The target surface covered by this minibinder consisted mostly of loops around a few strands, with a mixture of aromatic, methionine and charged side chains. It belonged to peptide methionine sulfoxide reductase MsrB, an enzyme that repairs oxidized methionine. All structures and binding effects described here were computed, and none was measured at the bench.

Target sequence: MSSSAAGYDLTPLTEAQREEKAASLTPEERQVLLDHGTEHPFCGTLLDNKLAGAYHCRLCDLPLFSSNSKFDSGTGWPSFFQPFDKEHIRYIEDASMGMARTEVRCVRCDSHLGHVFPDGPPPTGQRYCLNSVAMAFQENS

Starting binder, 63 residues: RPLSPETERQIRESLRRRAERGYYSPYVLADLFDAHPDDPELGERLFEEFRRLYEEAARRRAQ

In silico complex, binder last:
Amino acid sequence: MSSSAAGYDLTPLTEAQREEKAASLTPEERQVLLDHGTEHPFCGTLLDNKLAGAYHCRLCDLPLFSSNSKFDSGTGWPSFFQPFDKEHIRYIEDASMGMARTEVRCVRCDSHLGHVFPDGPPPTGQRYCLNSVAMAFQENS
Amino acid sequence: RPLSPETERQIRESLRRRAERGYYSPYVLADLFDAHPDDPELGERLFEEFRRLYEEAARRRAQ
């Protein structure tokens, strides 16, 4: 069984497991997580979230980002300068739309999250630009 | 489907603030193309506006 340094099970879901979890998704969530769509800017529910906590994969509940890394990018999408654990993120070269970008997915369920860009703030210089519908927020207790 | 006038205003204001801070990035609007594949000219117009604002702010800083 594959686990991250943070102690989470990273065993990839089977297609059947993924389909079972996806049965409860809304059409909008499916369009993003499974069909690689992007939500409209400034419409996501997590964009202005200032609470302390963690952002989990909407489909499989793997923690993906922490509020400690969230910043206001002004782009209209939730933005983070680093993931909760790099081992939880799958990175894929994306040449769609006529530009080179790096797609990011949940490593466990392969759900589309968004993209990462080299125009972020210190300390990493990275901007993970993510769809709100791809994540569920869990407030620190 | 087209962006609402309010959303477009929010984008323009964000670009103005970035330009005034001296921050240039070719990626600032990259994800907009995904969100609006039916209007590729929108991204180009907004990016040209961003470049103009950036250059104007840079000239003011050089005074």

Each mutant was made from the best design so far, called the incumbent, and compared with it. Mutations always refer to the binder, and target residues are identified as such.

## Mutant 1: position 18

The mutation p.Arg18Glu reversed a charge in helix 1. The starting design had no reliably modelled binding position, so the arginine's partners were unknown. Predicted affinity decreased, and the start remained the incumbent. The mutant could not be placed reliably either, leaving no contacts to explain the loss.

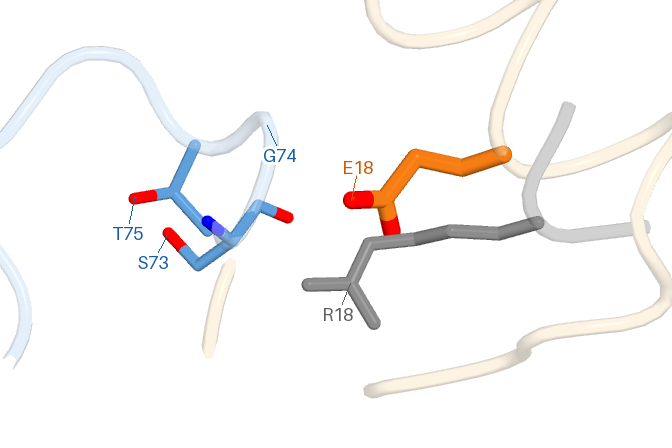
The site of p.Arg18Glu with target Ser73, Gly74 and Thr75, showing the old side chain in gray, the new one in orange and target residues in blue. Here and below, any dashes link polar atoms that lie close in one sampled model; the description keeps to bonds found in a majority of the models.

## Mutant 2: position 27

In helix 2, p.Tyr27Val exchanged an aromatic ring, its partners also unknown, for a small branched side chain. This was predicted to impair binding, so tyrosine stayed. Valine offers less surface for packing, but the docking remained too uncertain to test that explanation.

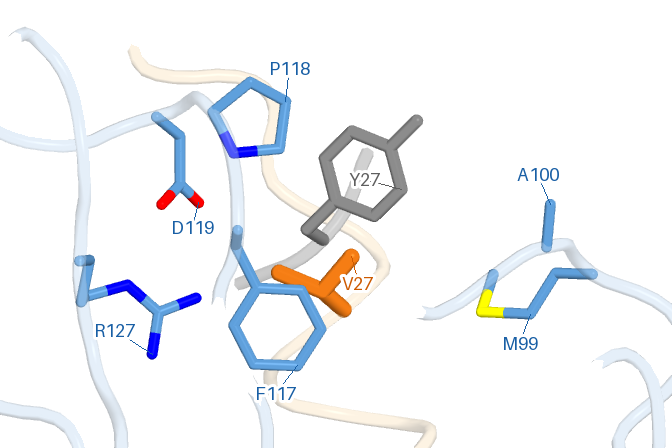
The mutation p.Tyr27Val, with target residues including Phe117, Pro118 and Asp119.

## Mutant 3: positions 30, 32 and 35

Together, p.Ala30Leu, p.Leu32Val and p.Ala35Leu redistributed hydrophobic bulk along helix 2, where no contacts could yet be assigned. The combination came out behind in the prediction and was dropped. It too lacked a dependable placement, and no single mutation could be blamed.

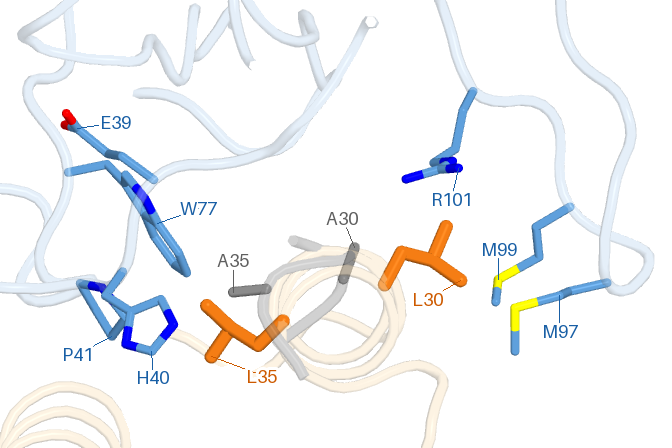
The mutations p.Ala35Leu and p.Ala30Leu, with target residues including Pro41, Trp77 and Met99.

## Mutant 4: positions 1 and 45

Two arginines with undetermined contacts were replaced, by p.Arg1Pro in the N-terminal loop and p.Arg45Glu in helix 3. Predicted affinity increased greatly, and this mutant became the incumbent.

The binder now had a well-defined position, in which Pro1 grazed target His40 and Glu45 made no lasting target contact. So little contact hardly explained the gain. The more negative net charge or a better-organized binder may have helped, but the two mutations were never separated.

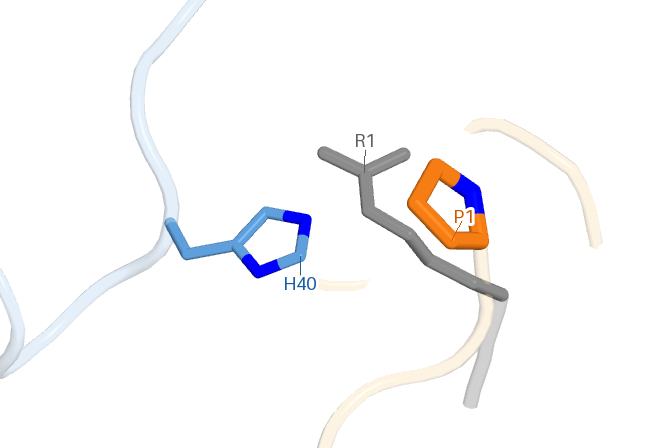
The mutation p.Arg1Pro beside target His40.

## Mutant 5: position 43

With p.Gly43Ala, a methyl group was added at a helix 3 position that had no persistent target contact. The predicted effect was positive, and the mutation was carried forward.

Alanine did not engage the target either, while binder Asp34 lost its packing against target Thr38. Since alanine favors helices more than glycine does, the benefit plausibly came from a steadier binder fold.

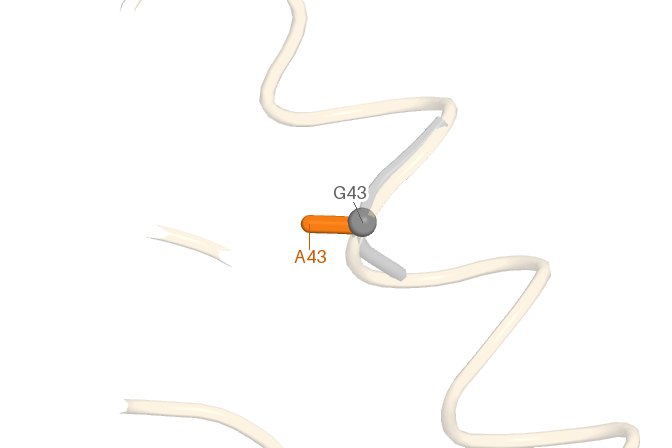
The site of p.Gly43Ala, with no target residue near enough to draw.

## Mutant 6: positions 29 and 30

The mutations p.Leu29Trp and p.Ala30Leu enlarged neighbors in helix 2. Leu29 had rested against target Met99, and Ala30 against target Phe117. The pair was predicted to diminish binding sharply and was discarded.

Trp29 lay against target Met97 instead, Leu30 reached target Met97, Met99, Arg101 and Phe117, and binder Pro26 picked up target Met99. Added contacts need not mean a better fit: two bulky neighbors may have crowded this patch.

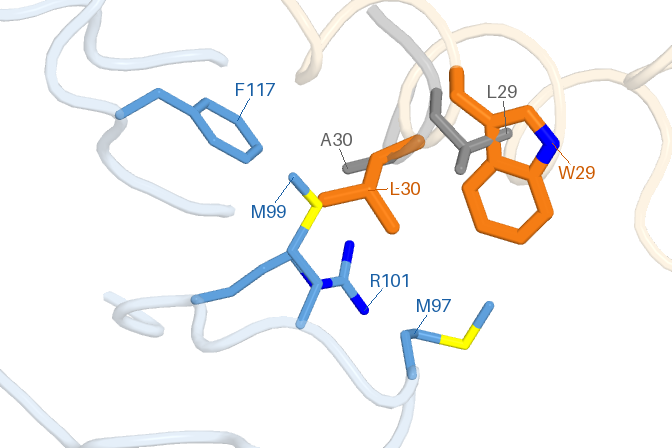
The mutations p.Ala30Leu and p.Leu29Trp, with target Met97, Met99, Arg101 and Phe117.

## Mutant 7: position 30

On its own, p.Ala30Phe put an aromatic ring where alanine had touched target Phe117. Predicted affinity was essentially unchanged, and the incumbent stayed.

Phe30 kept that contact and added target Met99 and Arg101, but binder Leu29 lost its hold on Met99. The ring seemed to trade one contact for another.

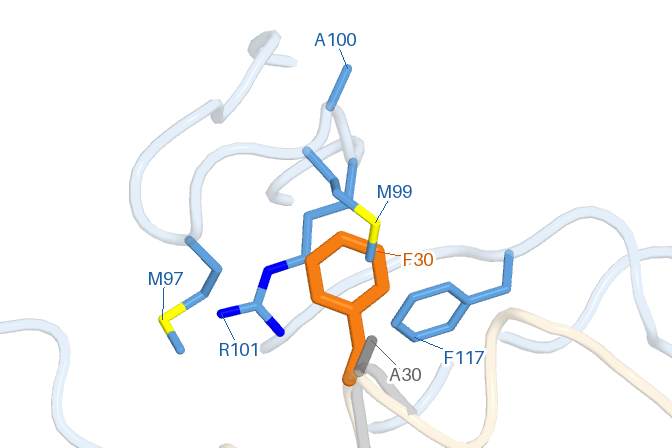
The mutation p.Ala30Phe, with target residues including Met99, Arg101 and Phe117.

## Mutant 8: positions 30 and 52

Here p.Ala30Leu, at the contact with target Phe117, was paired with p.Arg52Glu, at a helix 3 position with no regular target partner. The mutant came out level in the prediction and was not adopted.

Leu30 again met target Met97, Met99, Arg101 and Phe117, binder Leu29 lost Met99, and Glu52 stayed off the interface. The comparison suggested that mutant 6 had suffered from Trp29, alone or combined with Leu30, although a compensating effect of Glu52 could not be excluded.

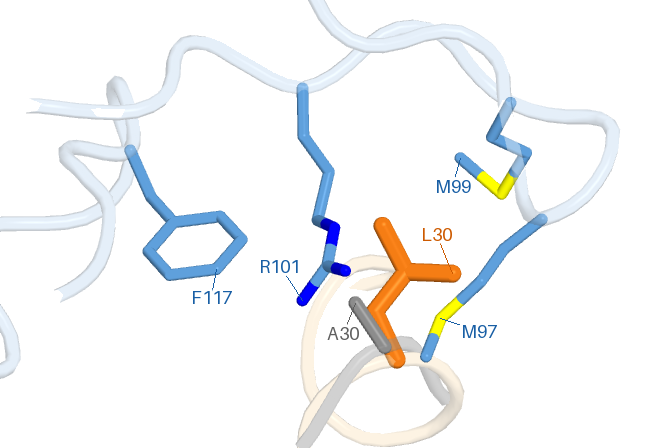
The mutation p.Ala30Leu among target Met97, Met99, Arg101 and Phe117.

## Mutant 9: position 31

In helix 2, p.Asp31Leu replaced an aspartate that formed a salt bridge with target Arg127. Predicted affinity fell steeply, and aspartate was retained.

The binder no longer settled into a reliable position. Leucine resembles aspartate in shape but has no charge, so this single mutation pointed to the polar pairing as an anchor of the interface.

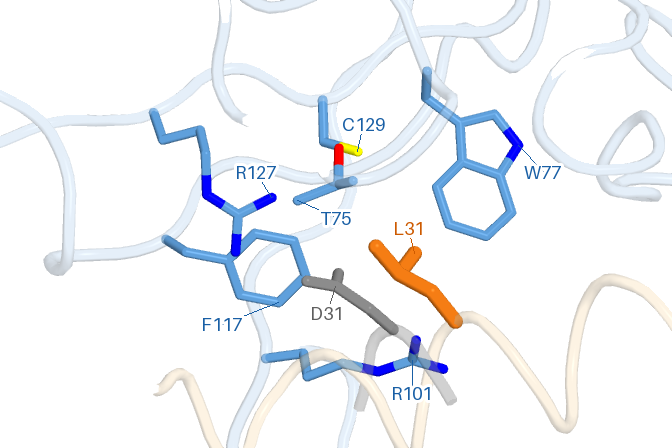
The mutation p.Asp31Leu, with target residues including Thr75, Trp77 and Arg127.

## Mutant 10: positions 29 and 30

The mutations p.Leu29Met and p.Ala30Val altered the residues lying against target Met99 and Phe117, respectively. Their predicted effect was strongly negative, and neither was kept.

Val30 touched target Met99, Arg101 and Phe117, but Met29 found no stable partner. Elsewhere, binder Tyr27 gained target Met99 and binder Ile11 lost target Pro41, suggesting a shift in how the binder sat. Losing leucine's shape or introducing valine, a poor helix former, could each have contributed.

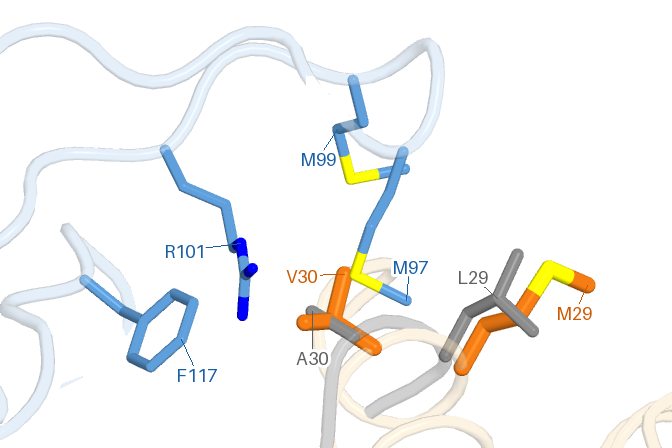
The mutations p.Ala30Val and p.Leu29Met, with target Met97, Met99, Arg101 and Phe117.

## Mutant 11: positions 7, 29 and 34

This mutant combined p.Thr7Ser in helix 1 with p.Leu29Arg and p.Asp34Met in helix 2. Thr7 had brushed target Pro41 and Cys43, and Leu29 had leaned on target Met99. Asp34 had lain against target Trp77 while forming a salt bridge with target Arg101. The set was predicted to impair binding and was rejected.

Ser7 lightly touched target Pro41, Phe42 and Cys43, and Arg29 only skimmed target Met99. Met34 contacted target Trp77 and Phe117 but could not form the salt bridge. That loss and the looser packing at position 29 were both plausible causes.

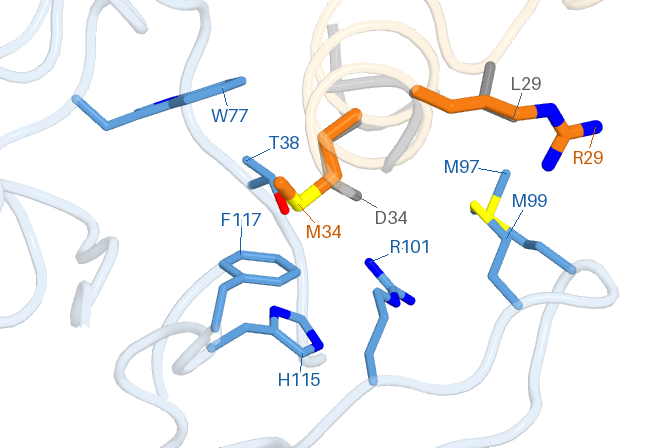
The mutations p.Asp34Met and p.Leu29Arg, with target residues including Trp77, Met99 and Arg101.

## Mutant 12: position 48

In helix 3, p.Glu48Ala removed a charge that had no consistent target partner. The prediction showed no appreciable change, and the incumbent stood. Alanine also stayed clear of the target, so this side chain probably mattered little to the interface.

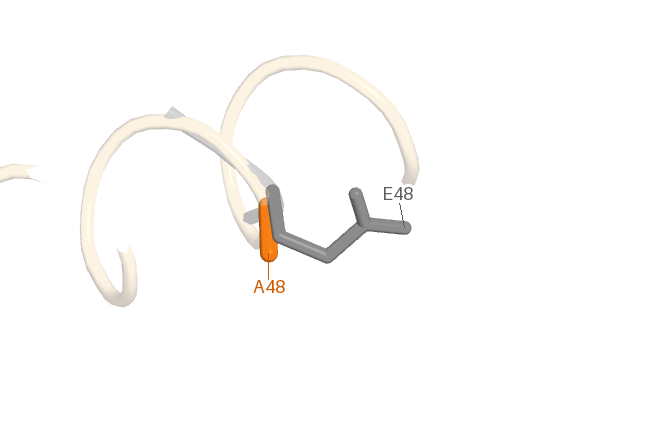
The site of p.Glu48Ala, with no target residue within drawing distance.

## Mutant 13: positions 18, 30 and 31

The mutations p.Arg18Pro, p.Ala30Gly and p.Asp31Glu came together. Arg18 had rested on target Gly74 and hydrogen-bonded to its backbone, Ala30 had touched target Phe117, and Asp31 had paired with target Arg127. The mutant came out far behind in the prediction and was set aside.

No trustworthy binding position remained. Proline and glycine both tend to destabilize helices, and the longer glutamate might have misaligned the salt bridge, but these effects could not be disentangled.

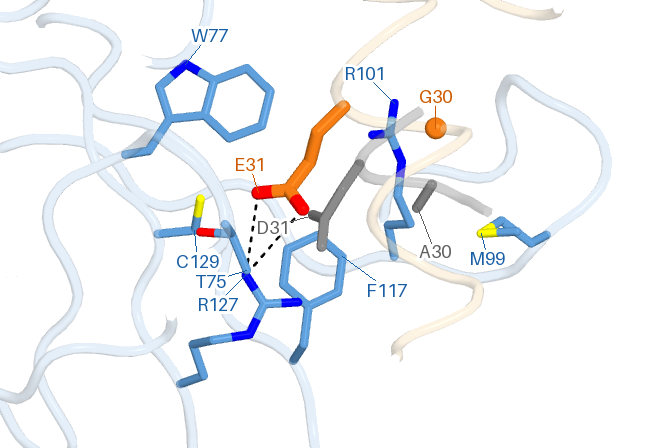
The mutations p.Asp31Glu and p.Ala30Gly, with target residues including Trp77, Phe117 and Arg127.

## Mutant 14: positions 1 and 31

With p.Pro1Tyr and p.Asp31Asn, the changes fell on a glancing contact with target His40 and the salt bridge to target Arg127. Predicted affinity decreased, leaving the incumbent in place.

Tyr1 settled against target His40. Asn31 hydrogen-bonded to target Arg127 and touched target Thr75 and Trp77, while binder Asp34 regained target Thr38. A neutral hydrogen bond may have been an incomplete substitute for the charged pair, though the tyrosine could also have carried a cost.

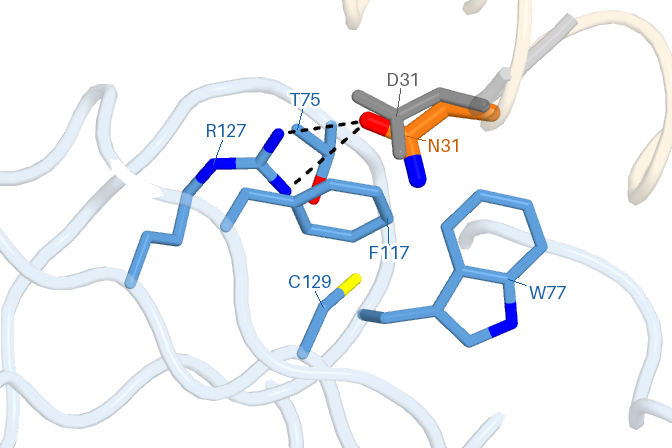
The mutation p.Asp31Asn, with target residues including Thr75, Trp77 and Arg127.

## Mutant 15: position 27

The mutation p.Tyr27Lys replaced a ring that lay across target Phe117, Pro118 and Asp119. It was predicted to diminish binding severely, so tyrosine remained.

The mutant could not be docked with confidence. Although lysine might in principle pair with target Asp119, this result and the earlier valine substitution both suggested that the patch preferred a broad aromatic surface.

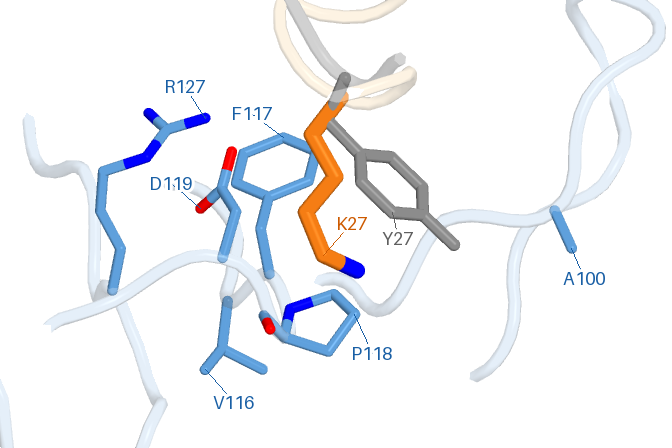
The p.Tyr27Lys mutant laid onto the earlier design's pose, with target residues including Phe117, Pro118 and Asp119.

## Mutant 16: positions 10, 18 and 35

The mutations p.Gln10Ile, p.Arg18Val and p.Ala35Trp all introduced hydrophobic side chains. Gln10 had contacted target Phe42, Arg18 had touched and hydrogen-bonded to target Gly74, and Ala35 had sat against target Pro41. The predicted effect was heavily negative, and all three were dropped.

The binder's placement became uncertain. Valine cannot reproduce arginine's side-chain hydrogen bonds, and tryptophan may have been too large for alanine's space, but neither explanation was tested alone.

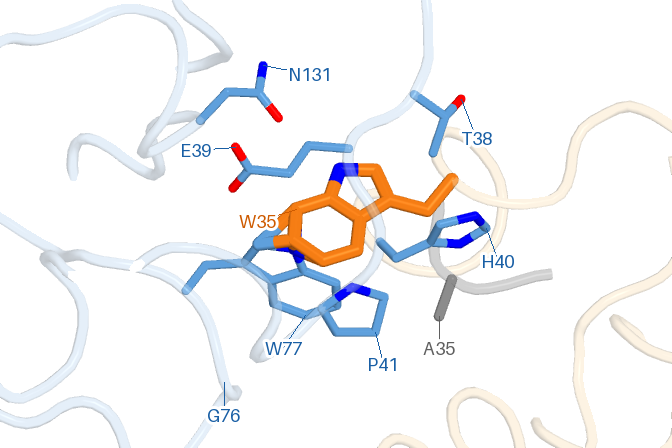
The mutation p.Ala35Trp, with target residues including His40, Pro41 and Trp77.

## Mutant 17: positions 11, 13 and 23

Helix 1 received p.Ile11Met and p.Glu13Arg, and the following loop received p.Tyr23Phe. Ile11 had nestled against target Pro41 and Phe42, whereas Glu13 and Tyr23 had no sustained target contact. The trio was predicted to boost binding and became the incumbent.

Met11 touched only target Phe42, Arg13 remained off the interface, and Phe23 grazed target Asp119. Binder Thr7 gained packing against target Phe42, as did binder Asp34 against target Thr38. A subtle reseating of the helices may have helped, though no single mutation could take the credit.

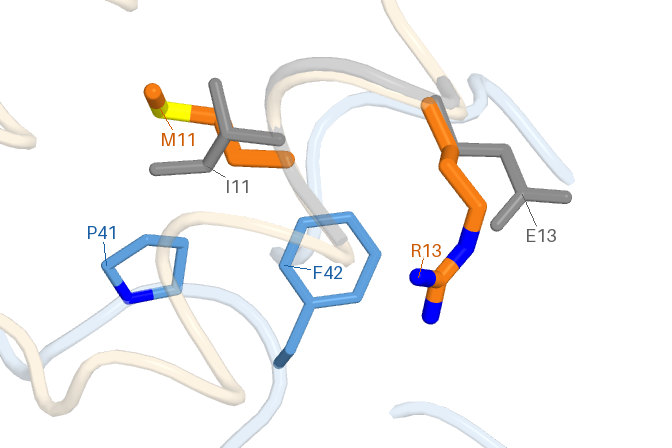
The mutations p.Ile11Met and p.Glu13Arg, with target Pro41 and Phe42.

## Mutant 18: positions 1, 30 and 35

Larger side chains entered through p.Pro1Phe, p.Ala30Met and p.Ala35Phe. In the incumbent, Pro1 made a backbone hydrogen bond to target His40, Ala30 touched target Phe117, and Ala35 touched target Pro41. Predicted affinity decreased greatly, and the mutations were not kept.

No dependable binding position emerged. Crowding at position 35 would fit the other mutants that enlarged this alanine, although each carried further mutations.

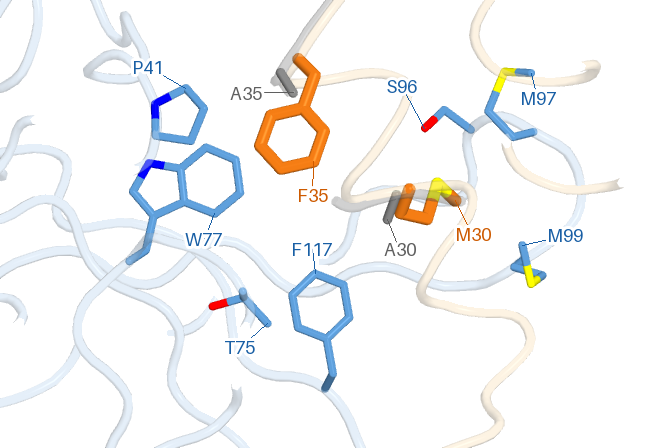
The mutations p.Ala30Met and p.Ala35Phe, with target residues including Pro41, Trp77, Met99 and Phe117.

## The resulting design

The best design was mutant 17, which carried p.Arg1Pro, p.Ile11Met, p.Glu13Arg, p.Tyr23Phe, p.Gly43Ala and p.Arg45Glu. It came out far ahead of the start in the prediction, with a confidently modelled interface.

Final sequence: PPLSPETERQMRRSLRRRAERGFYSPYVLADLFDAHPDDPELAEELFEEFRRLYEEAARRRAQ

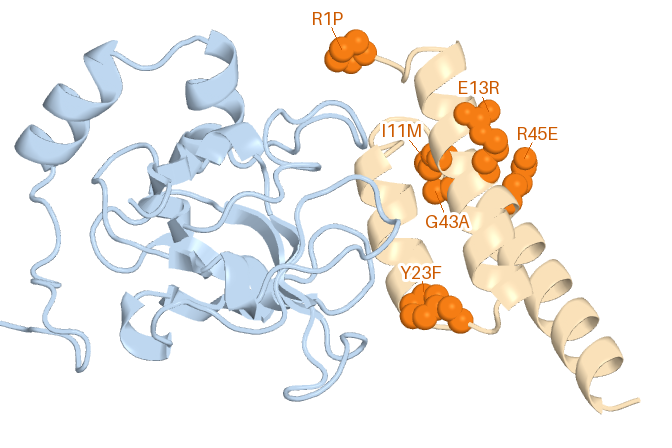
The whole final complex, with the target in pale blue, the binder in pale orange and side chains that differ from the start as orange spheres.

Against this target, the predictions most clearly favored two residues in helix 2: an aromatic Tyr27 on target Phe117 and Pro118, and a negatively charged Asp31 beside target Trp77 and Arg127. Combined mutations gave weaker support for keeping Leu29, an acidic Asp34 opposite target Arg101, and a small Ala35 against target Pro41. Binder Phe33, never varied, covered target Met97. Alanine sufficed at position 30, where larger side chains brought no predicted gain.

In the favored design, Pro1 hydrogen-bonded to target His40, while binder Leu3, Thr7, Gln10 and Met11 supplied packing along the target loop from His40 to Phe42. The polar binder residues Ser14 and Arg18 hydrogen-bonded to the backbone of target Gly74. Away from the interface, alanine was preferred to glycine at binder position 43.

The predictions argued against removing the ring at position 27 or the charge at position 31 and, less conclusively, against replacing Arg18 or Leu29, enlarging Ala35, or putting helix-breaking residues into the contact helices.